Designing a minibinder against a zinc transporter ATP-binding protein

The surface that the binder covers is built mostly from helices and loops, with a small contribution from a strand, and it mixes nonpolar side chains with polar and charged ones. It belongs to the ATP-binding protein of a zinc ABC transport system from Corynebacterium.

The target sequence, which may be one domain of the protein: MLAARDVHVAFGDRAILKGIDLDVPRHELTGIVGPNGCGKTTLLRTFYGSQTPDSGTVKVDGKDISQWTRKELAQKLAVVVQETVSEIPVTVAELVLLGRLPHQRFSSTPSEEDQEIVEGVLRHVGLVEKASHNFAQLSGGERQRTLIARAMAQDAEFMVLDEPTNHLDIRFQHEVLALVAHNDTGGLVVLHDLNLAARYCDRIVVMNAGKVVADGTPHEVLIPEIIEPVYDISMGRFEDDEGVHLTFKLPE

The starting design, a minibinder of 64 residues: LSEEELAQQYYAEMVVHYLAKILKRKGYTDQQIVDKLTPFIEQMYGEYDPLDREAIREVLEAAQ

The two are predicted to dock like this:
């Protein structure tokens, strides 16, 4: 379990996180949503150690995150940041193999086991036929699938994703989130689109002004009484056999 | 060095070492490798495991 307890973070005089409590269990995808500037990315950074809280605790499997080495933490937690274009001339397989480094000694060559894991992960994400292709020549959706495959190759208990659908077309947004949602690990994802969160997340955490204002299933938290004041928006809602669906318009 | 500093250095250095071997095998010069790895490391790891251009060059030199 990933857990935050009474987490505070400030930058100078500006408080960003104002006492955050959050649980991220294994085998569930937890989505973090909220307006820009509410602290979503800062909270995510406390879970993978790039942001040290001013007070409170962040634990991975009951052990404070500061007590893990980076190599040990990379075995427990895989991080997927927003994809950016890179001019590095490596193949898809070579990039995915970076996920095996947390399990290797320095200066080791990849084992047969590591290569089998990479092949299996590439097959899982539907990129096995692209394994020898140059990563930079893939579509944006294929590049994002490659970065997810690299994170899966880490064989970590948790995956933490910072806006993994940003700048993708609608088809690729759904493909990426379906891969993450069906992965048999714990997941924590920052999303901007409430309908994507409703469709793919088992639980949704709504943040506003540095605080958690709701935590529950999409059905429980994606209601006008919660969402409208947080986003200053008018919200419609209906449900069908696919789940909760939302519409938005400016308030009158 | 603190445990956190050692862990950060060790992980980013493993990535540089691995990729440098690949790029050398593909025929890139050390300068070309530094030029390509610097923005890649920053994009992929810079938030939690920063390794600047001079540090990357030192890893390449030690790996030879």
């Amino acid at each position: 379990m990933l857990a935050a307890r009474d987490v505070h973070v400030a930058f100078g005089d500006r408080a960003i996180l104002k006492g955050i409590d959050l649980d991220v269990p294994r085998h569930e995808l937890t989505g973090i949503v909220g307006p820009n500037g509410c602290g979503k990315t800062t909270l995510l950074r406390t879970f993978y150690g790039s942001q040290t809280p001013d007070s409170g605790t962040v634990k991975v499997d009951g052990k404070d995150i500061s007590q893990w080495t980076r190599k040990e933490l990379a075995q427990k937690l895989a991080v997927v940041v927003q994809e950016t274009v890179s001019e590095i001339p490596v193949t898809v397989a070579e990039l995915v193999l970076l996920g095996r480094l947390p399990h290797q000694r320095f200066s080791s060559t990849p084992s047969e086991e590591d290569q089998e894991i990479v092949e299996g992960v590439l097959r899982h994400v539907g990129l096995v036929e692209k394994a020898s292709h140059n990563f930079a020549q893939l579509s944006g959706g294929e590049r994002q699938r490659t970065l997810i495959a690299r994170a899966m190759a880490q064989d970590a208990e948790f995956m933490v994703l910072d806006e993994p659908t940003n700048h993708l077309d609608i088809r690729f947004q759904h493909e990426v989130l379906a891969l993450v949602a069906h992965n048999d690990t714990g997941g924590l994802v920052v999303l901007h689109d409430l309908n994507l969160a409703a469709r793919y997340c088992d639980r949704i955490v709504v943040m506003n002004a540095g605080k958690v204002v709701a935590d529950g299933t999409p059905h429980e938290v994606l209601i006008p009484e919660i969402i409208e004041p947080v986003y200053d928006i008018s919200m419609g809602r209906f449900e069908d056999d696919e789940g909760v669906h939302l519409t938005f318009k400016l308030p009158e | 060095l603190s445990e956190e500093e050692l862990a950060q250095q060790y992980y980013a250095e493993m990535v540089v070492h691995y990729l440098a071997k690949i790029l050398k095998r593909k025929g890139y010069t050390d300068q070309q490798i530094v030029d390509k790895l610097t923005p890649f490391i920053e994009q992929m790891y810079g938030e939690y495991d920063p390794l600047d251009r001079e540090a990357i060059r030192e890893v390449l030199e030690a790996a030879q």

Every structure here is predicted, and every binding outcome is inferred from those predictions without measurement. The binder meets the target through its first two helices and the loop between them. Each mutant is made from the best design so far and compared with it, and its mutations are carried forward only if it ranks higher.

M14Q ranks about level with the starting design. In the binder's first helix, M14 rests against target L101, Q104 and F106. Glutamine keeps L101 and F106 but lets go of Q104, while binder E47 gains a hydrogen bond to target S50. Its similar length may let it stand in for methionine. The design keeps M14.

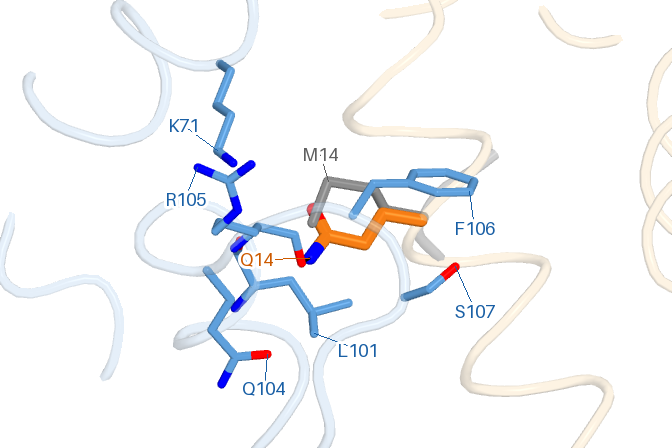
Binder mutation M14Q near target L101, Q104 and F106, with the old side chain in gray, the new one in orange and the target residues in blue. Only one of the repeated predictions is pictured each time, with dashes for its possible hydrogen bonds; the text counts only contacts that most of the models share.

Y18D comes out behind in the prediction. The tyrosine, also in the first helix, lies against target L97, L98 and L101 and forms a hydrogen bond with the backbone of target E94. Aspartate only grazes the surface, and binder F40 loses target L98 as well. A short, charged side chain is probably a poor cover for this leucine patch.

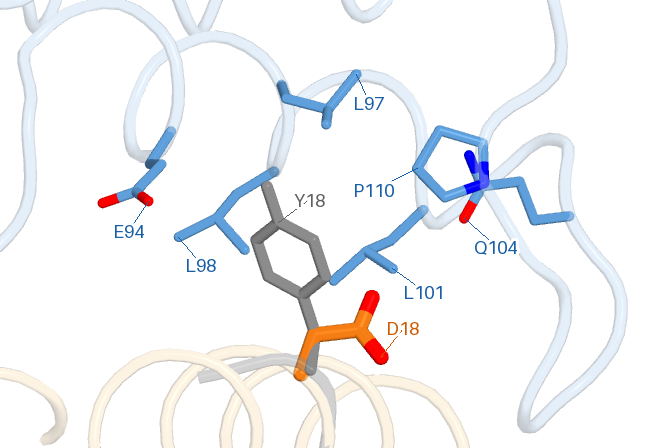
Binder mutation Y18D beside target E94, L97, L98 and L101.

Together, A7Q and Y11A leave the ranking essentially unchanged. Both sit early in the first helix. Binder position 7 touches target T69 with either side chain, whereas alanine at 11 gives up the tyrosine's contact with target P102, and binder M14 loses target Q104. These contacts appear dispensable here, unless the glutamine compensates. Neither mutation is kept.

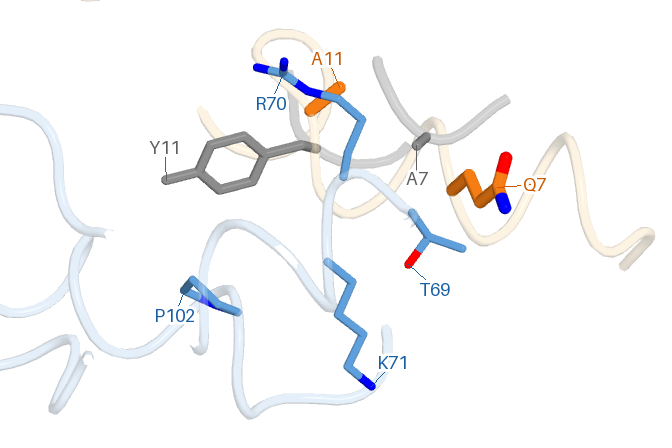
Binder mutations A7Q and Y11A with target T69, R70, K71 and P102.

With L37Y, the design ranks lower. From the binder's second helix, leucine just brushes target I88. Tyrosine settles against both I88 and P89 of the target, but binder K36 loses its own contact with that proline. The larger ring may crowd its neighbour, so new contacts at one position need not improve the whole interface.

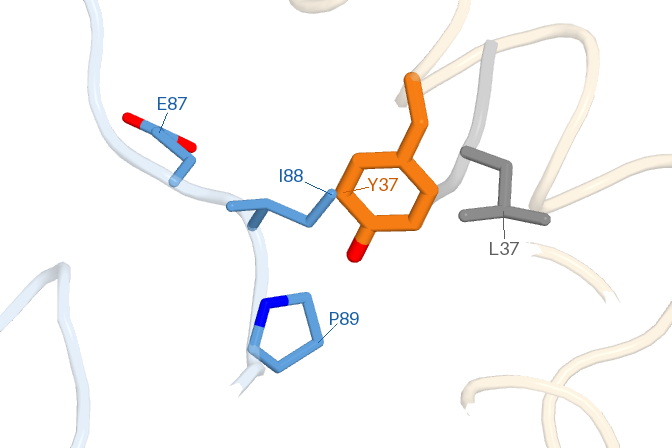
Binder mutation L37Y next to target E87, I88 and P89.

The mutant carrying K26E and M44R falls behind in the prediction. In the first helix, binder K26 forms a salt bridge with target E94, and glutamate there makes no lasting contact. In the second helix, binder M44 touches target L147, while arginine pairs with target E83 at the price of lying near the positive charge of target R150. The binder also shifts, and its F40 leaves target L95 and L98. The lost salt bridge and the repulsion are both plausible causes, which this mutant cannot separate.

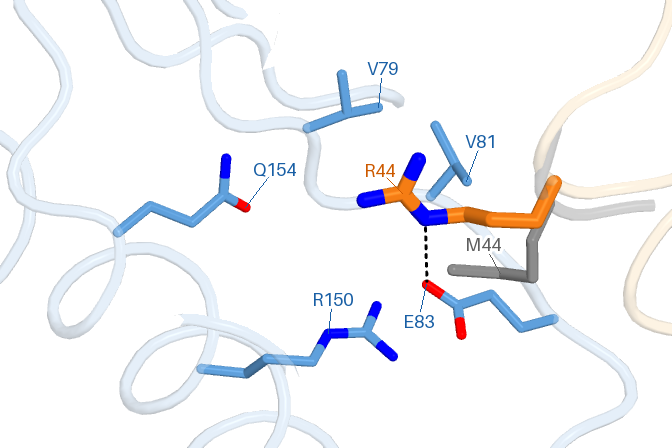
Binder mutation M44R near target V81, E83 and R150, with the old binder overlaid on the new pose.

Combining V15Y and I22W ranks far lower. These first-helix residues normally lie against target L101 and E94, respectively. The mutant cannot be placed reliably on the target, so there are no new contacts to interpret. The aromatic rings may be too bulky for the space, but either mutation could be responsible.

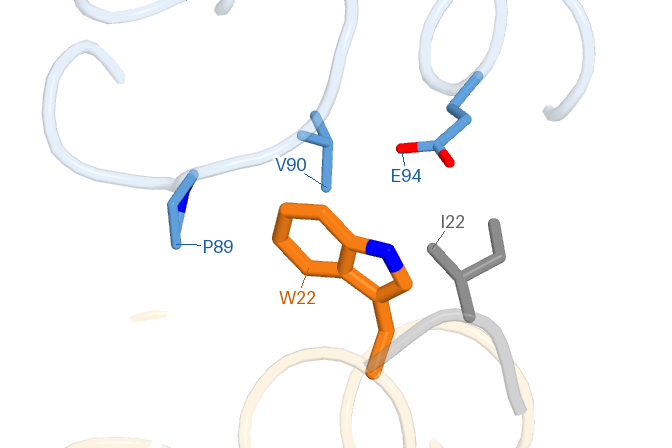
Binder mutation I22W with target P89, V90 and E94.

Y11W with F40V comes out behind. Tryptophan extends binder position 11 from target P102 to R70, K71 and L101 as well. In the second helix, binder F40 reaches target I88, L95 and L98, of which valine retains only I88. Removing the large ring at 40 may cost more than the tryptophan adds, although neither mutation is tested alone.

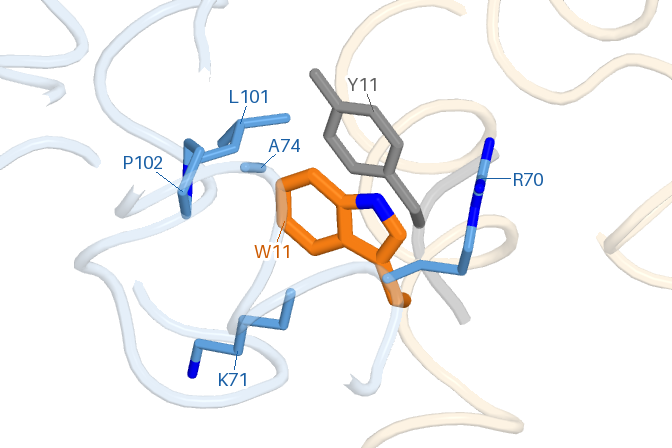
Binder mutation Y11W among target R70, K71, L101 and P102.

The pair A7Q and I22K ends up far behind in the prediction. The original binder residues touch target T69 and E94, respectively, and the mutant has no dependable docking arrangement. A7Q is tolerated alongside Y11A, which casts suspicion on the lysine without proving the case. Although a glutamate is nearby, position 22 may need a compact nonpolar side chain more than an opposite charge.

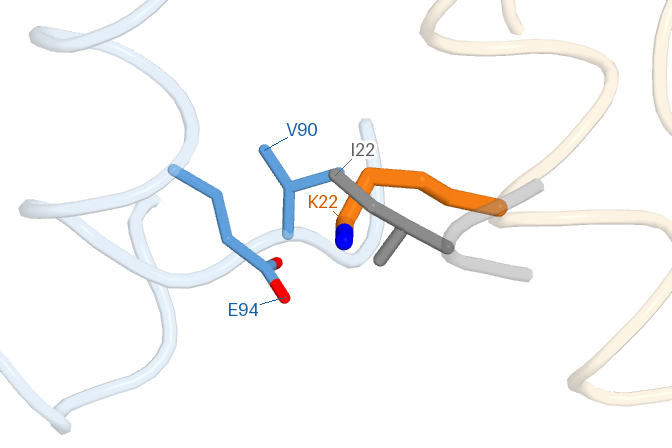
Binder mutation I22K beside target V90 and E94.

L19A ranks lower. This leucine in the binder's first helix meets target L98, whereas alanine has no stable contact with the target, and binder H17 also loses target F106. The shorter side chain probably leaves the nonpolar packing less well supported.

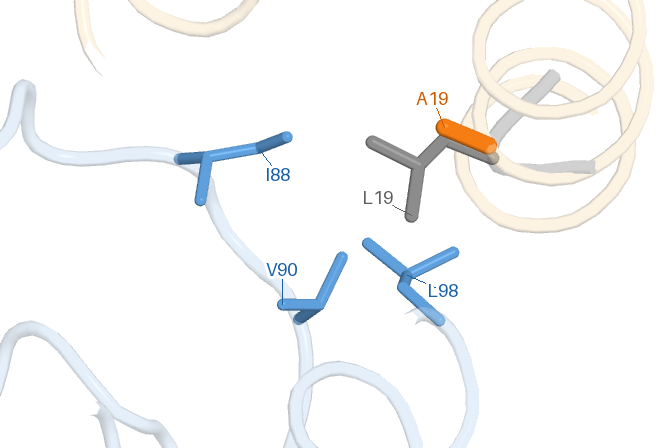
Binder mutation L19A with target I88, V90 and L98.

F40Y comes out ahead in the prediction and gives a new best design so far. The ring keeps target I88, trades L95 and L98 for V85, and forms a hydrogen bond with target R150. Binder L23 and L37 now meet target I88 and binder Y11 reaches target L101, though binder L19 loses target L98. Tyrosine seems to suit a boundary between nonpolar and charged surface, offering a ring to one side and a hydroxyl to the other.

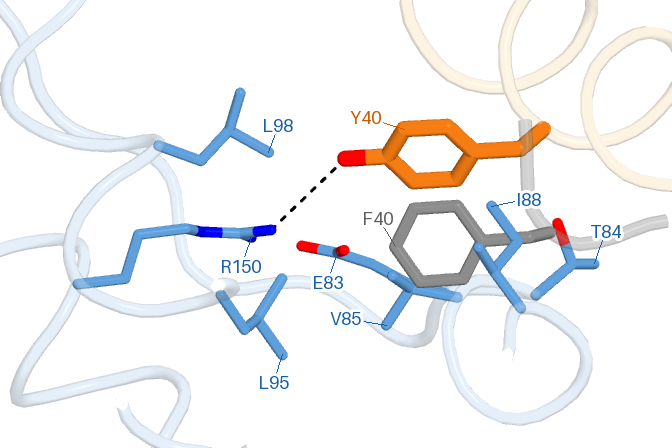
Binder mutation F40Y among target E83, V85, I88 and R150.

On this new background, D49G makes no appreciable difference to the ranking. The position lies in a binder loop, where neither aspartate nor glycine holds a consistent contact with the target. Elsewhere, binder Y10 gains packing against target F106 and binder Y11 loses target A74. The mutant is set aside.

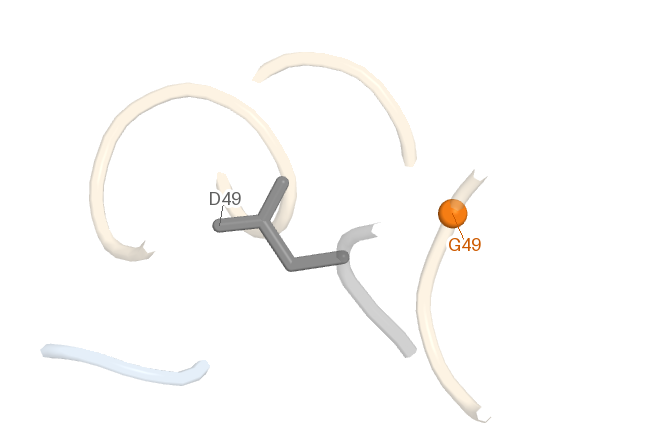
Binder mutation D49G, with no target residue near enough to be drawn.

M44N puts the design behind. In the best design so far, binder M44 lies against target V81 and E83, and its backbone forms a hydrogen bond with target R70. Asparagine retains only E83. Despite some gains elsewhere, neighbouring binder Q43 also loses its hydrogen bonds to the backbone of target Q82 and T84. The longer, nonpolar methionine probably helps seat this end of the second helix.

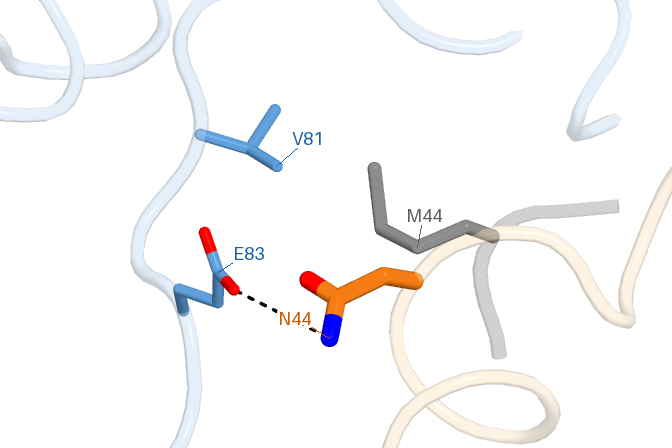
Binder mutation M44N beside target V81 and E83.

E13R ranks higher and is carried forward with F40Y. Both glutamate and arginine at this first-helix position lie against target F106, so the direct contact does not explain the gain. Nearby, however, binder Y10 picks up packing with target K71 and F106 and a hydrogen bond to the F106 backbone. Arginine may help indirectly by settling that part of the helix.

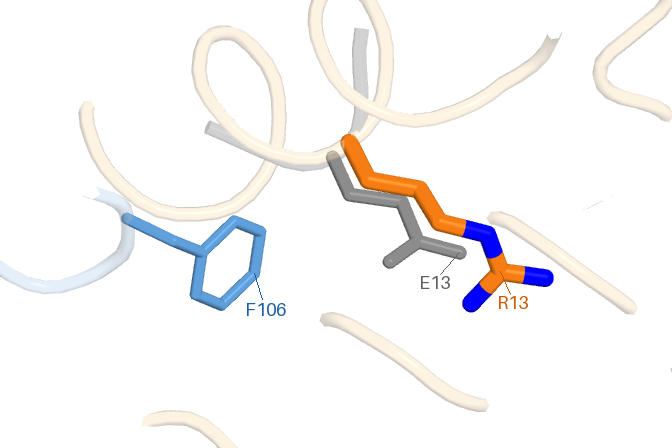
Binder mutation E13R next to target F106.

Adding E47V and D49G moves the design ahead again, and both are kept. In the second helix, binder E47 only skims the target from G49 to T52, whereas valine nestles against target Y48 and V79. Glycine at binder position 49 loosens the contact that aspartate makes with target R70 in this background. Binder G46 gains a backbone hydrogen bond to that arginine, while the binder's own Y48 loses target G49 and R70. Since D49G alone is neutral in an earlier design, valine's nonpolar fit is the likelier cause, though the two may cooperate.

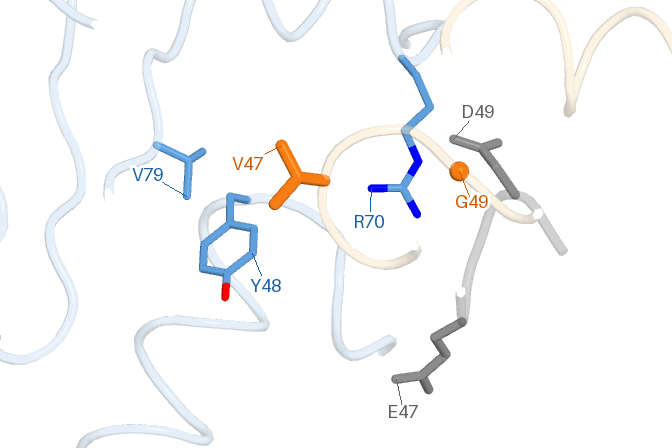
Binder mutations E47V and D49G with target Y48, R70 and V79, the old binder overlaid on the new pose.

Y10I ranks far lower. Binder Y10 lies against target K71 and F106 and forms a hydrogen bond with the F106 backbone. Isoleucine has neither ring nor hydroxyl and scarcely reaches F106. The losses spread, as binder M14, G46 and V47 part from target L101, R70 and V79, respectively. This suggests that the tyrosine helps hold both helices in position.

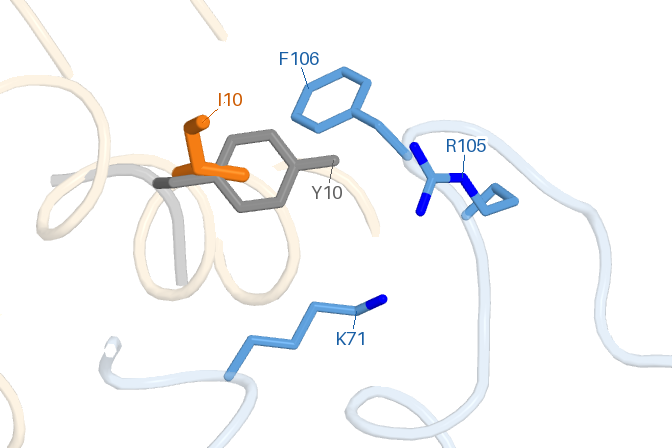
Binder mutation Y10I near target K71, R105 and F106.

K36Y comes out roughly even and is not kept. The lysine in the binder's second helix touches target P89, and tyrosine preserves that contact while adding target I88. The position appears to accept either side chain, with no predicted benefit from the extra packing.

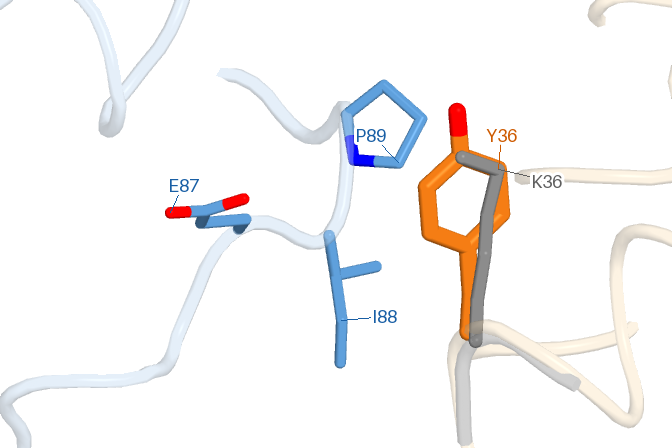
Binder mutation K36Y beside target E87, I88 and P89.

M44R, this time alone, comes out behind in the prediction. Methionine rests on target V81 and E83. Arginine gives up V81, forms a salt bridge with E83 and a hydrogen bond to the backbone of target V79, and again lies close to target R150. Binder Q43 and G46 lose hydrogen bonds to target T84 and R70, and binder V47 loses target V79. Repulsion and disturbed packing probably outweigh the new polar contacts.

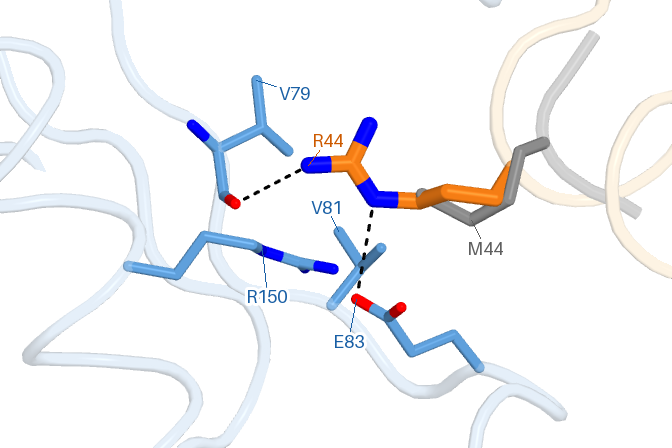
Binder mutation M44R among target V79, V81, E83 and R150.

The best design overall carries E13R, F40Y, E47V and D49G. It ranks far higher than the starting design, and its interface is predicted with confidence.

Its sequence: LSEEELAQQYYARMVVHYLAKILKRKGYTDQQIVDKLTPYIEQMYGVYGPLDREAIREVLEAAQ

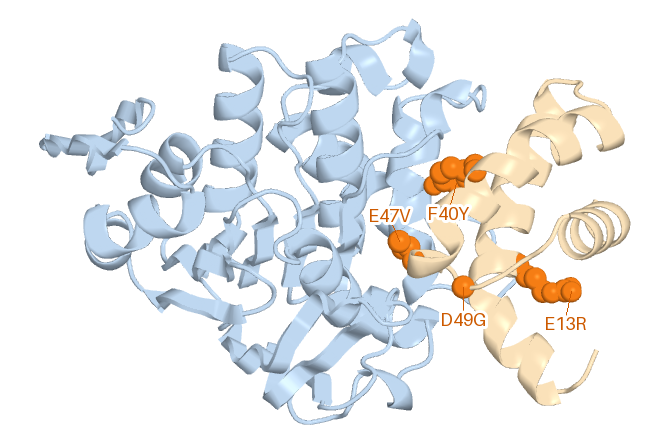
The whole final complex, with the target in pale blue, the binder in pale orange and the side chains that differ from the start as orange spheres.

Along the binder's first helix, the predictions favor tyrosines at 10 and 18, each combining ring packing with a hydrogen bond to the target backbone. Y10 lies on target K71 and F106, and Y18 covers target L97, L98 and L101. They also favor arginine over glutamate at 13 and leucine over alanine at 19. Compact nonpolar residues at 15 and 22, and a lysine at 26 facing target E94, look worth keeping, though that evidence comes from paired mutations.

Along the second helix, the predictions favor leucine at 37, a tyrosine at 40 that links target V85 and I88 with E83 and R150, and methionine at 44 against target V81. Valine at 47, tested together with glycine at 49, appears to suit target Y48 and V79. Binder positions 7, 11, 14, 36 and 49 tolerate at least some change. For predicted binding, the things to avoid are shortening the side chains at 10, 18 and 19, placing a charge on the leucine patch or a positive one beside target R150, and adding bulk at 37 or, less certainly, at 15 and 22.